Designing a nanobody against a DUF2783 domain protein

Our target is a small DUF2783 domain-containing protein from Pseudomonadota. The site is a helical surface, with polar and charged residues at one end, nonpolar leucines and an alanine along the middle, and a lysine among them. The structures and binding effects we will discuss are all predictions, and none has been measured.

Here is the target: MHLDTRLRLPDPDAFYEALIDMHRDLPDSESQLVNAKLVLLLANQIGDLDVLREAMALARSGAAVLEGAPGAPALQ

And here is the starting nanobody: QVQLVESGGGLVQPRGSLRLSCAASGFVSGIAIMSWYRQAPGKEREMVSTIWIKSGPTNYSDSVKGRFTISRDNAKNTVYLHMNSLKPEDTAVYYCNAFDLQNDPWGQGTQVTVSS

Here is the predicted structure of the unmutated complex.
């Protein structure tokens, strides 16, 4: 199966609002944990590793990769 | 189906150190993330640290970054919280949590008290 990148959300504004509300009043470290949990829940709903790998590759494209040794500030 | 048991809490002086343990038992193969939370009297429970069990990445709240280290021993199904440079503000009940897709179990907690 291949990732479908066409818009499939029937109400994207409602989804974006719910996503923002999910993070309301969370410090950054808790927001990162909540995002990790959401990704795992959604990935399980999709249940197709080929699609998920394509999504991961697309999400990673254009990301700034940390330069140099691990002595730089933490990744979070 | 998954049980979590914390240990290692106690009374410690400021700038002291403690190591907390969280032993997981039961059906542990599905656990993806383990976390330490804490709750001080009169405060909301807050996340302290997380670890991805299989791949290893860790994260910390700003309040403990640089002082606390989370680690794992997958052979023992145990996660540790190494706490250094303890402050009175770290006084709380520390809880272990595990996340898998079906369950979100919590331990009973272990008390850490840093004398003022």
């Amino acid at each position: 199966m291949h990732l479908d990148t066409r818009l499939r959300l029937p109400d994207p504004d409602a989804f974006y609002e719910a996503l923002i509300d999910m993070h309301r009043d969370l410090p950054d470290s808790e927001s990162q944990l909540v995002n990790a949990k959401l990704v795992l829940l959604l990935a399980n709903q999709i249940g197709d590793l080929d699609v998920l790998r394509e999504a991961m590759a697309l999400a990673r494209s254009g990301a700034a990769v940390l330069e140099g040794a691990p002595g730089a500030p933490a990744l979070q | 189906q998954v049980q979590l048991v914390e240990s290692g809490g106690g009374l410690v002086q400021p700038r002291g150190s403690l190591r907390l343990s969280c032993a997981a038992s039961g059906f542990v193969s599905g656990i993806a993330i383990m976390s330490w939370y804490r709750q001080a009297p009169g405060k909301e429970r807050e996340m302290v640290s997380t670890i991805w069990i299989k791949s290893g990445p860790t994260n910390y709240s700003d309040s403990v970054k640089g002082r606390f280290t989370i680690s794992r021993d997958n052979a023992k199904n145990t996660v540790y919280l190494h706490m250094n440079s303890l402050k009175p503000e770290d006084t709380a009940v520390y809880y272990c949590n595990a996340f898998d897709l079906q369950n979100d179990p919590w331990g009973q907690g272990t008390q850490v008290t840093v004398s003022s």

Numbering is sequential along each chain and follows no antibody convention. At the start, the binder's I33 in CDR1 lies against target L33 and L40. In CDR2, T50 meets target L33, W52 covers A36 and L40, and N59 hydrogen-bonds to Q32. In CDR3, F99 rests on target K37, L40 and L41, and L101 on L40, L41 and N44. The binder's framework residue M47 contacts target S29 and E30.

A script chooses the edits, always in the binder. Each design is built on, and compared with, the best one so far, which we call the template.

Design 1. We change W to Y at position 52, N to I at 59, N to Q at 97 and F to L at 99. Predicted affinity decreases sharply. The complex cannot be placed reliably, so we have no new contacts to read. The edits shrink the side chains at 52 and 99, both neighbours of target L40, and remove the amide that bonded to target Q32. Any of these could matter, and we keep none of the edits.

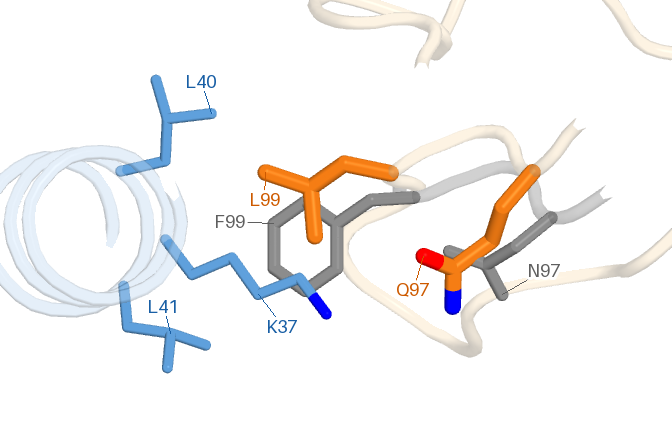
F to L at 99 and N to Q at 97 near target K37, L40 and L41, with old side chains gray, new ones orange and target residues blue. Each close-up shows one of several predicted models, with close polar atoms joined by dashes; the description keeps to bonds found in a majority of the models.

Design 2. Here we have I to G at position 33, S to G at 35, and N to S at both 59 and 97. This is expected to be a much weaker binder, again without a trustworthy pose. Every edit trims a side chain. Glycine at 33 has nothing to offer target L33 and L40, a plausible cost that we cannot separate from the others. The starting design remains the template.

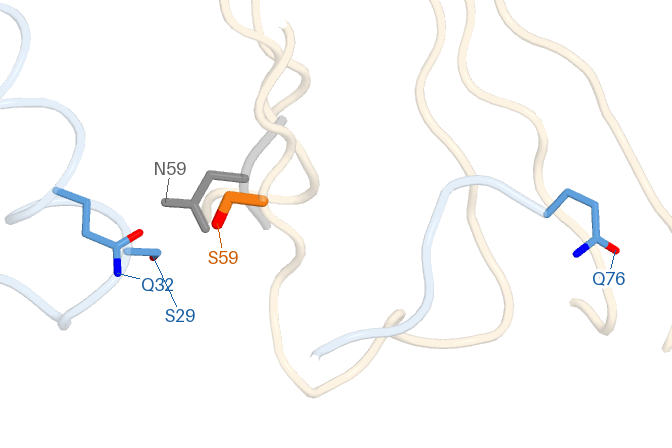
N to S at position 59, with target S29 and Q32.

Design 3. Now take A to Q at position 32, T to F at 50, F to W at 99 and L to Q at 101. Predicted affinity increases, and this becomes the template. The binder's Q32 settles against target L40, which alanine only grazed. F50 keeps target L33 and adds target Q32, while W99 lays a larger ring over K37, L40 and L41. Q101 stays against target L41 and trades its other packing for a hydrogen bond to the backbone of L40. Elsewhere, the binder's Y37 and N59 gain packing with target E30 and Q32 respectively, and M47 loses a backbone hydrogen bond to E30. Fuller coverage of the helix probably helps, but the credit belongs to the group.

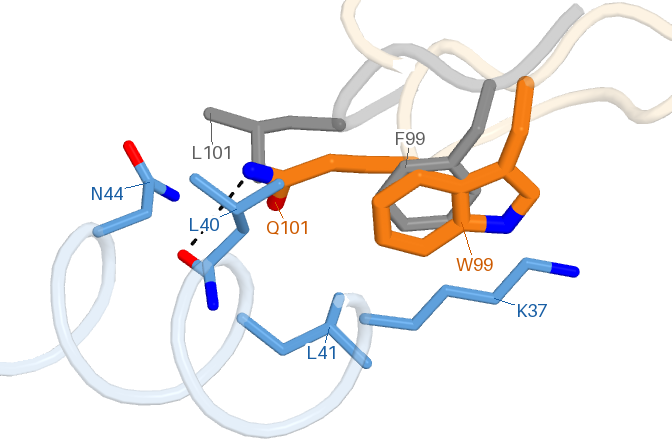
F to W at 99 and L to Q at 101, beside target K37, L40, L41 and N44.

Design 4. We change F to T at position 50 and Q to L at 101, restoring both starting residues. The result is expected to be a weaker binder. Threonine keeps target L33, but both it and the binder's N59 lose their packing with target Q32. Leucine regains contact with target L40 and N44 at the price of the backbone hydrogen bond. F50 and Q101 are evidently useful as a pair, and they stay.

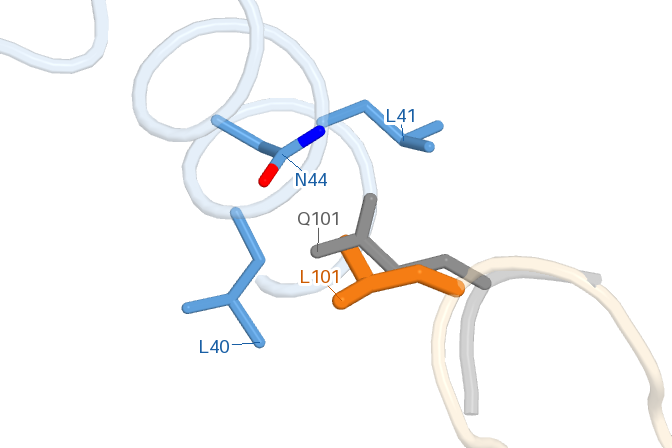
Q to L at position 101, facing target L40, L41 and N44.

Design 5. The edits are I to F at position 33, S to E at 35, W to I at 52 and S to T at 55. Predicted affinity decreases by a wide margin. F33 adds target K37 to isoleucine's partners, and E35 forms a salt bridge with that lysine. However, I52 loses touch with the target, and position 55 remains out of contact. The binder's F50 and N59 no longer pack against target Q32, and Q101 exchanges its hydrogen bond for packing with L40. Perhaps added bulk in the middle unsettles both ends. We keep the template.

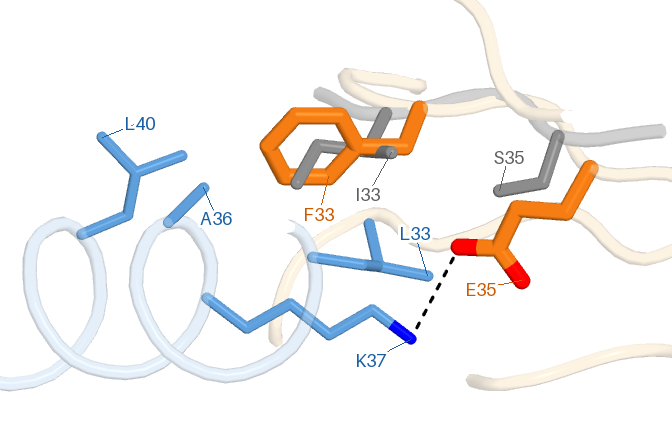
I to F at 33 and S to E at 35, with target L33, A36, K37 and L40.

Design 6. With Q to S at position 101 alone, we get what is expected to be a far weaker binder. Glutamine bonded to the backbone of target L40 and leaned on L41, whereas serine only brushes L41. Serine can form hydrogen bonds too, so the likely problem is reach. Q101 stays.

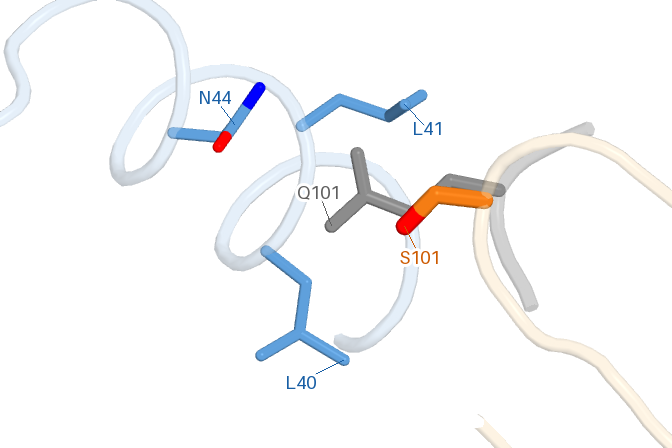
Q to S at position 101, near target L40, L41 and N44.

Design 7. We pair F to Q at position 50 with N to F at 59, and predicted affinity decreases steeply. Q50 retains target L33 but loses target Q32. F59 makes only glancing contact with that same glutamine and cannot replace asparagine's hydrogen bond. Both edits loosen the hold on one target residue, which probably explains the drop. Neither is carried forward.

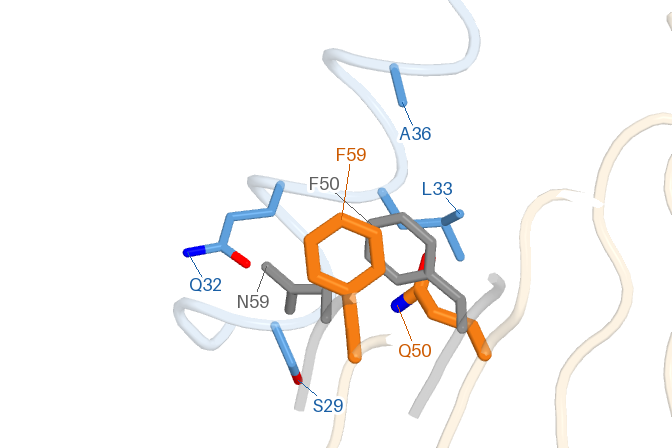
F to Q at 50 and N to F at 59, beside target S29, Q32, L33 and A36.

Design 8. Next come F to T at position 50 and W to F at 99. This pair is expected to give a weaker binder. Phenylalanine at 99 meets the same target residues as tryptophan, with a smaller ring, and the binder's Q101 gains packing with L40. As in design 4, positions 50 and 59 lose their packing with target Q32. That recurring loss suggests a role for F50, though it is never edited alone. Design 3 remains the template.

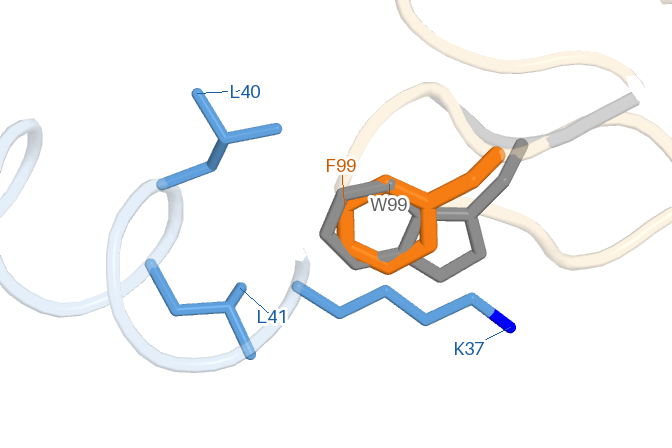
W to F at position 99, against target K37, L40 and L41.

Design 9. With W to N at position 52 alone, predicted affinity increases. Tryptophan covered target A36 and L40, while asparagine hardly reaches L40. Meanwhile the binder's I33 gains contact with target K37. Removing the large ring may let the neighbouring loop sit better, although the contacts explain the gain only in part. Notice that a side chain can lie against the target and still be worth replacing. This is our new template.

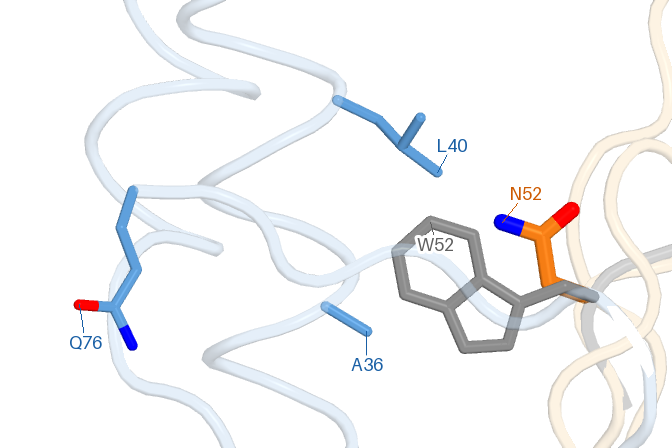
W to N at position 52, near target A36 and L40.

Design 10. We change N to E at position 52 and N to T at 59. This is expected to be a stronger binder, and we adopt it as the template. E52 only skims target A36 and L40, and the binder's I33 loses A36. In the previous template N59 simply rested against target Q32. Threonine, with its methyl and hydroxyl groups, both packs and hydrogen-bonds there, and also reaches target S29. That makes T59 the likelier contributor, though the edits are not separated.

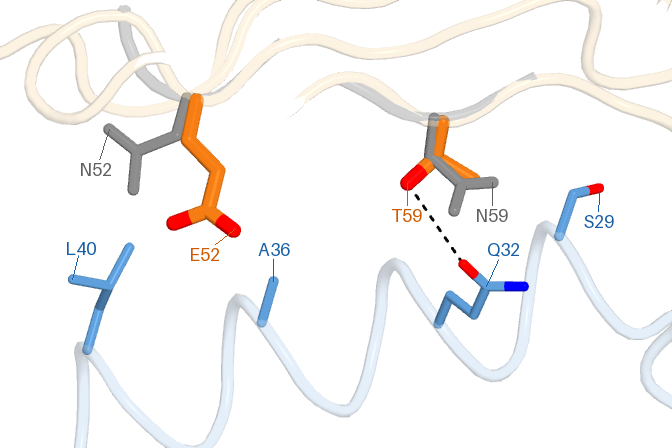
N to T at 59 and N to E at 52, with target S29, Q32, A36 and L40.

Design 11. For Q to D at position 101, predicted affinity decreases. The hydrogen bond to the backbone of target L40 disappears, leaving faint contact with L41 and N44. Aspartate is shorter than glutamine, and its charged side chain cannot donate a hydrogen bond, so it seems poorly suited to this leucine-rich spot. We keep Q101.

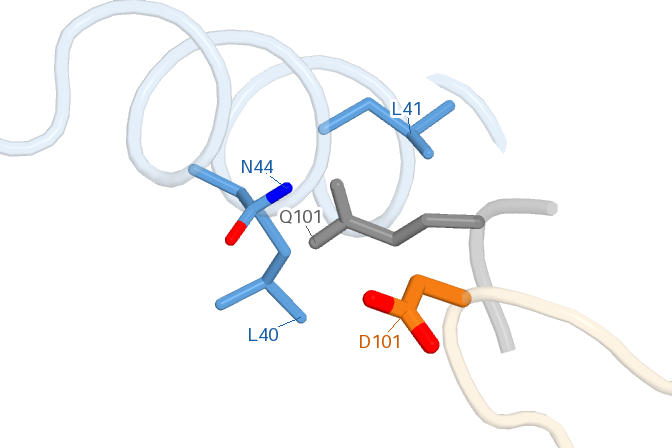
Q to D at position 101, facing target L40, L41 and N44.

Design 12. Combining I to S at position 33 with Q to P at 101 gives what is expected to be a much weaker binder. No dependable pose emerges. Serine lacks the nonpolar bulk that isoleucine set against target L33, K37 and L40. Proline has no amide side chain to bond to L40, and it constrains the loop. Either could be responsible, and the template stands.

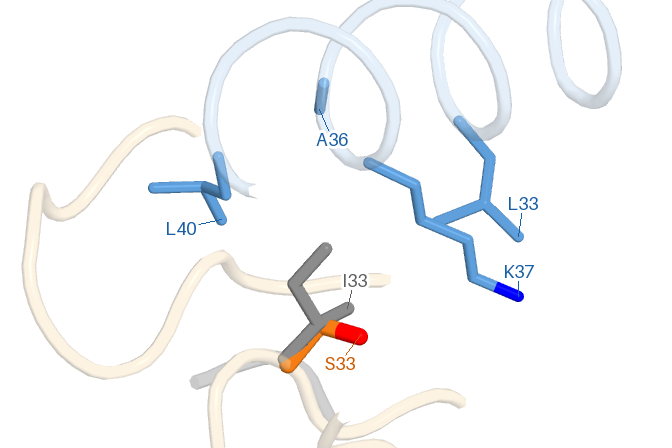
I to S at position 33, laid onto the earlier design's pose, with target L33, A36, K37 and L40.

Design 13. We change F to H at position 50, T to S at 59, W to L at 99 and Q to E at 101. Predicted affinity decreases greatly, and the binder's placement is uncertain. The template uses 50 and 59 to hold target Q32, and 99 and 101 to hold L40 and L41. Even fairly similar replacements may be too much when both ends change together. We discard them all.

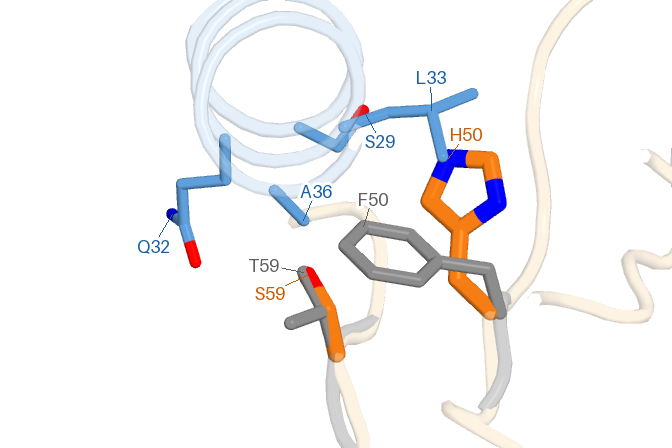
F to H at 50 and T to S at 59, overlaid on the earlier design's pose, near target S29, Q32, L33 and A36.

Design 14. The edits are Q to N at position 32 and W to P at 99. We expect a far weaker binder, and there is no reliable complex to inspect. Asparagine may fall short of target L40, while proline removes the broad ring over K37, L40 and L41 and could reshape CDR3. The template is unchanged.

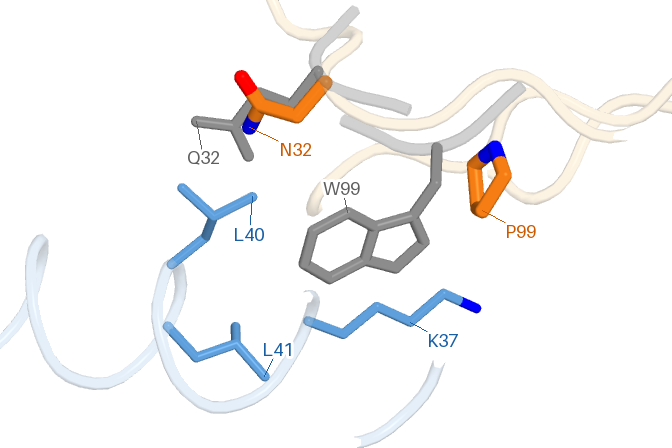
W to P at 99 and Q to N at 32, placed on the earlier design's pose, with target K37, L40 and L41.

Design 15. With T to Y at position 59, predicted affinity stays about the same. Tyrosine keeps the packing against target Q32 but gives up the hydrogen bond and the contact with S29, while the binder's I33 regains target A36. These changes may offset one another, and that hydrogen bond appears dispensable. With no clear gain, we retain T59.

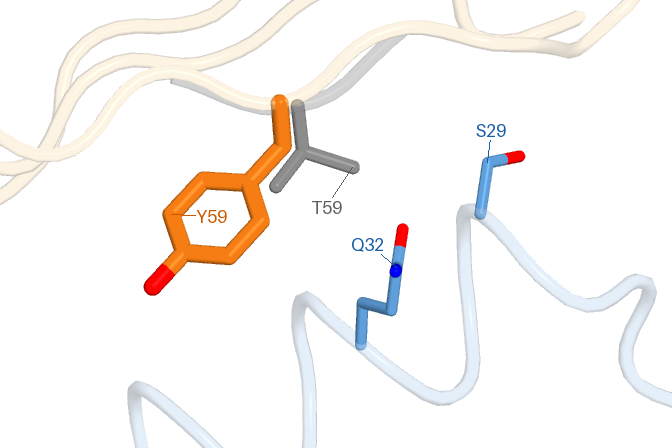
T to Y at position 59, beside target S29 and Q32.

Design 16. Take W to D at position 99 with Q to L at 101. The design is expected to be a weaker binder. D99 forms a salt bridge with target K37 but abandons L40 and L41. L101 lies against all of these residues, without glutamine's backbone hydrogen bond, and the binder's I33 loses L40. The charge pair apparently does not repay the losses, so we keep the template.

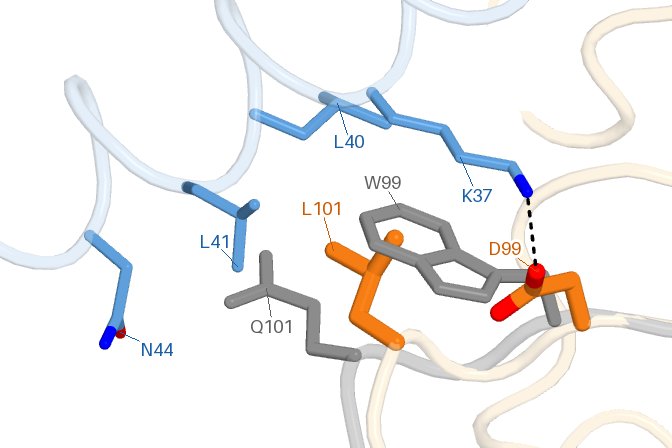
Q to L at 101 and W to D at 99, with target K37, L40, L41 and N44.

Design 17. We change Q to R at position 32, I to M at 33, F to L at 50 and E to D at 52. Predicted affinity decreases drastically, with no well-supported pose. Methionine and leucine remain nonpolar but offer different shapes to target L33, and arginine puts a charge where glutamine met L40. We cannot single out a cause, and none of the edits is kept.

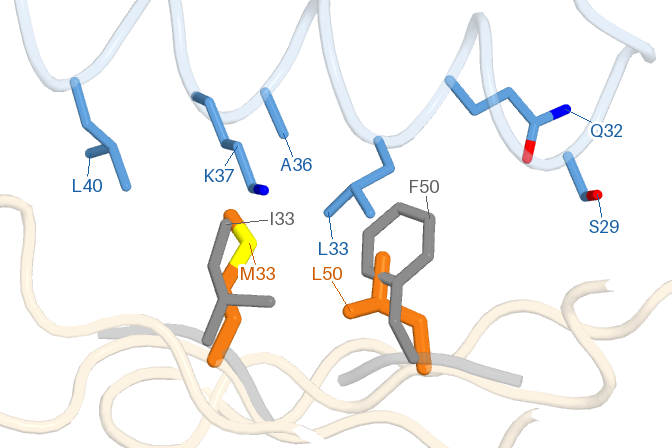
I to M at 33 and F to L at 50, set on the earlier design's pose, near target Q32, L33, K37 and L40.

Design 18. We introduce E to F at position 52 and Q to Y at 101, and this is expected to be a much weaker binder. F52 sits against target A36, and Y101 against L40 and L41 without the backbone hydrogen bond. The binder's Q32 and I33 both lose target L40, and I33 also loses K37. The new rings may be holding CDR1 away from the helix. The template stays.

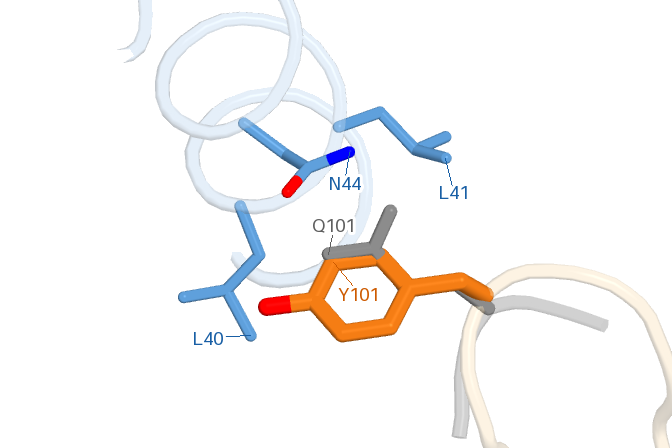
Q to Y at position 101, facing target L40, L41 and N44.

Our best design is therefore design 10. It has a confidently modelled interface and is expected to be a far stronger binder than the start. It carries A to Q at position 32, T to F at 50, W to E at 52, N to T at 59, F to W at 99 and L to Q at 101.

Here is its sequence: QVQLVESGGGLVQPRGSLRLSCAASGFVSGIQIMSWYRQAPGKEREMVSFIEIKSGPTTYSDSVKGRFTISRDNAKNTVYLHMNSLKPEDTAVYYCNAWDQQNDPWGQGTQVTVSS

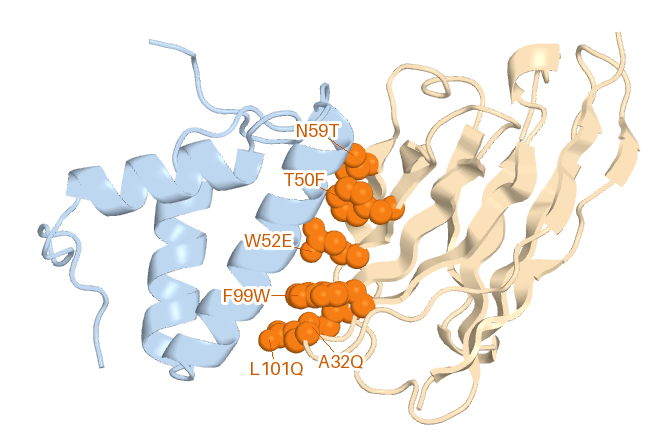
The final complex, with the target pale blue, the binder pale orange and side chains that differ from the start as orange spheres.

So what does this target want? The predictions favor broad coverage of its L33, K37, L40 and L41, supplied by a branched nonpolar I33 and a large aromatic W99 on the binder, with the binder's Q32 alongside L40. At 101 they favor glutamine, long and neutral, able to bond to the backbone of L40 while resting on L41. At the other end, they favor phenylalanine at 50 across target Q32 and L33, and threonine or tyrosine at 59 against target Q32. In the binder's framework, Y37 hydrogen-bonds to target E30, and M47 meets S29, E30 and L33. The binder's D62 lies near the like-charged target D28, a possible repulsion left untested.

The clearest evidence comes from single edits, where the predictions prefer asparagine to tryptophan at 52 and disfavor short serine or aspartate at 101. Grouped edits suggest more tentatively that a polar residue making little contact suits 52, and that we should avoid stripping bulk from 33, 50 or 99, putting proline at 99 or 101, or buying a salt bridge to target K37 at the expense of the surrounding contacts.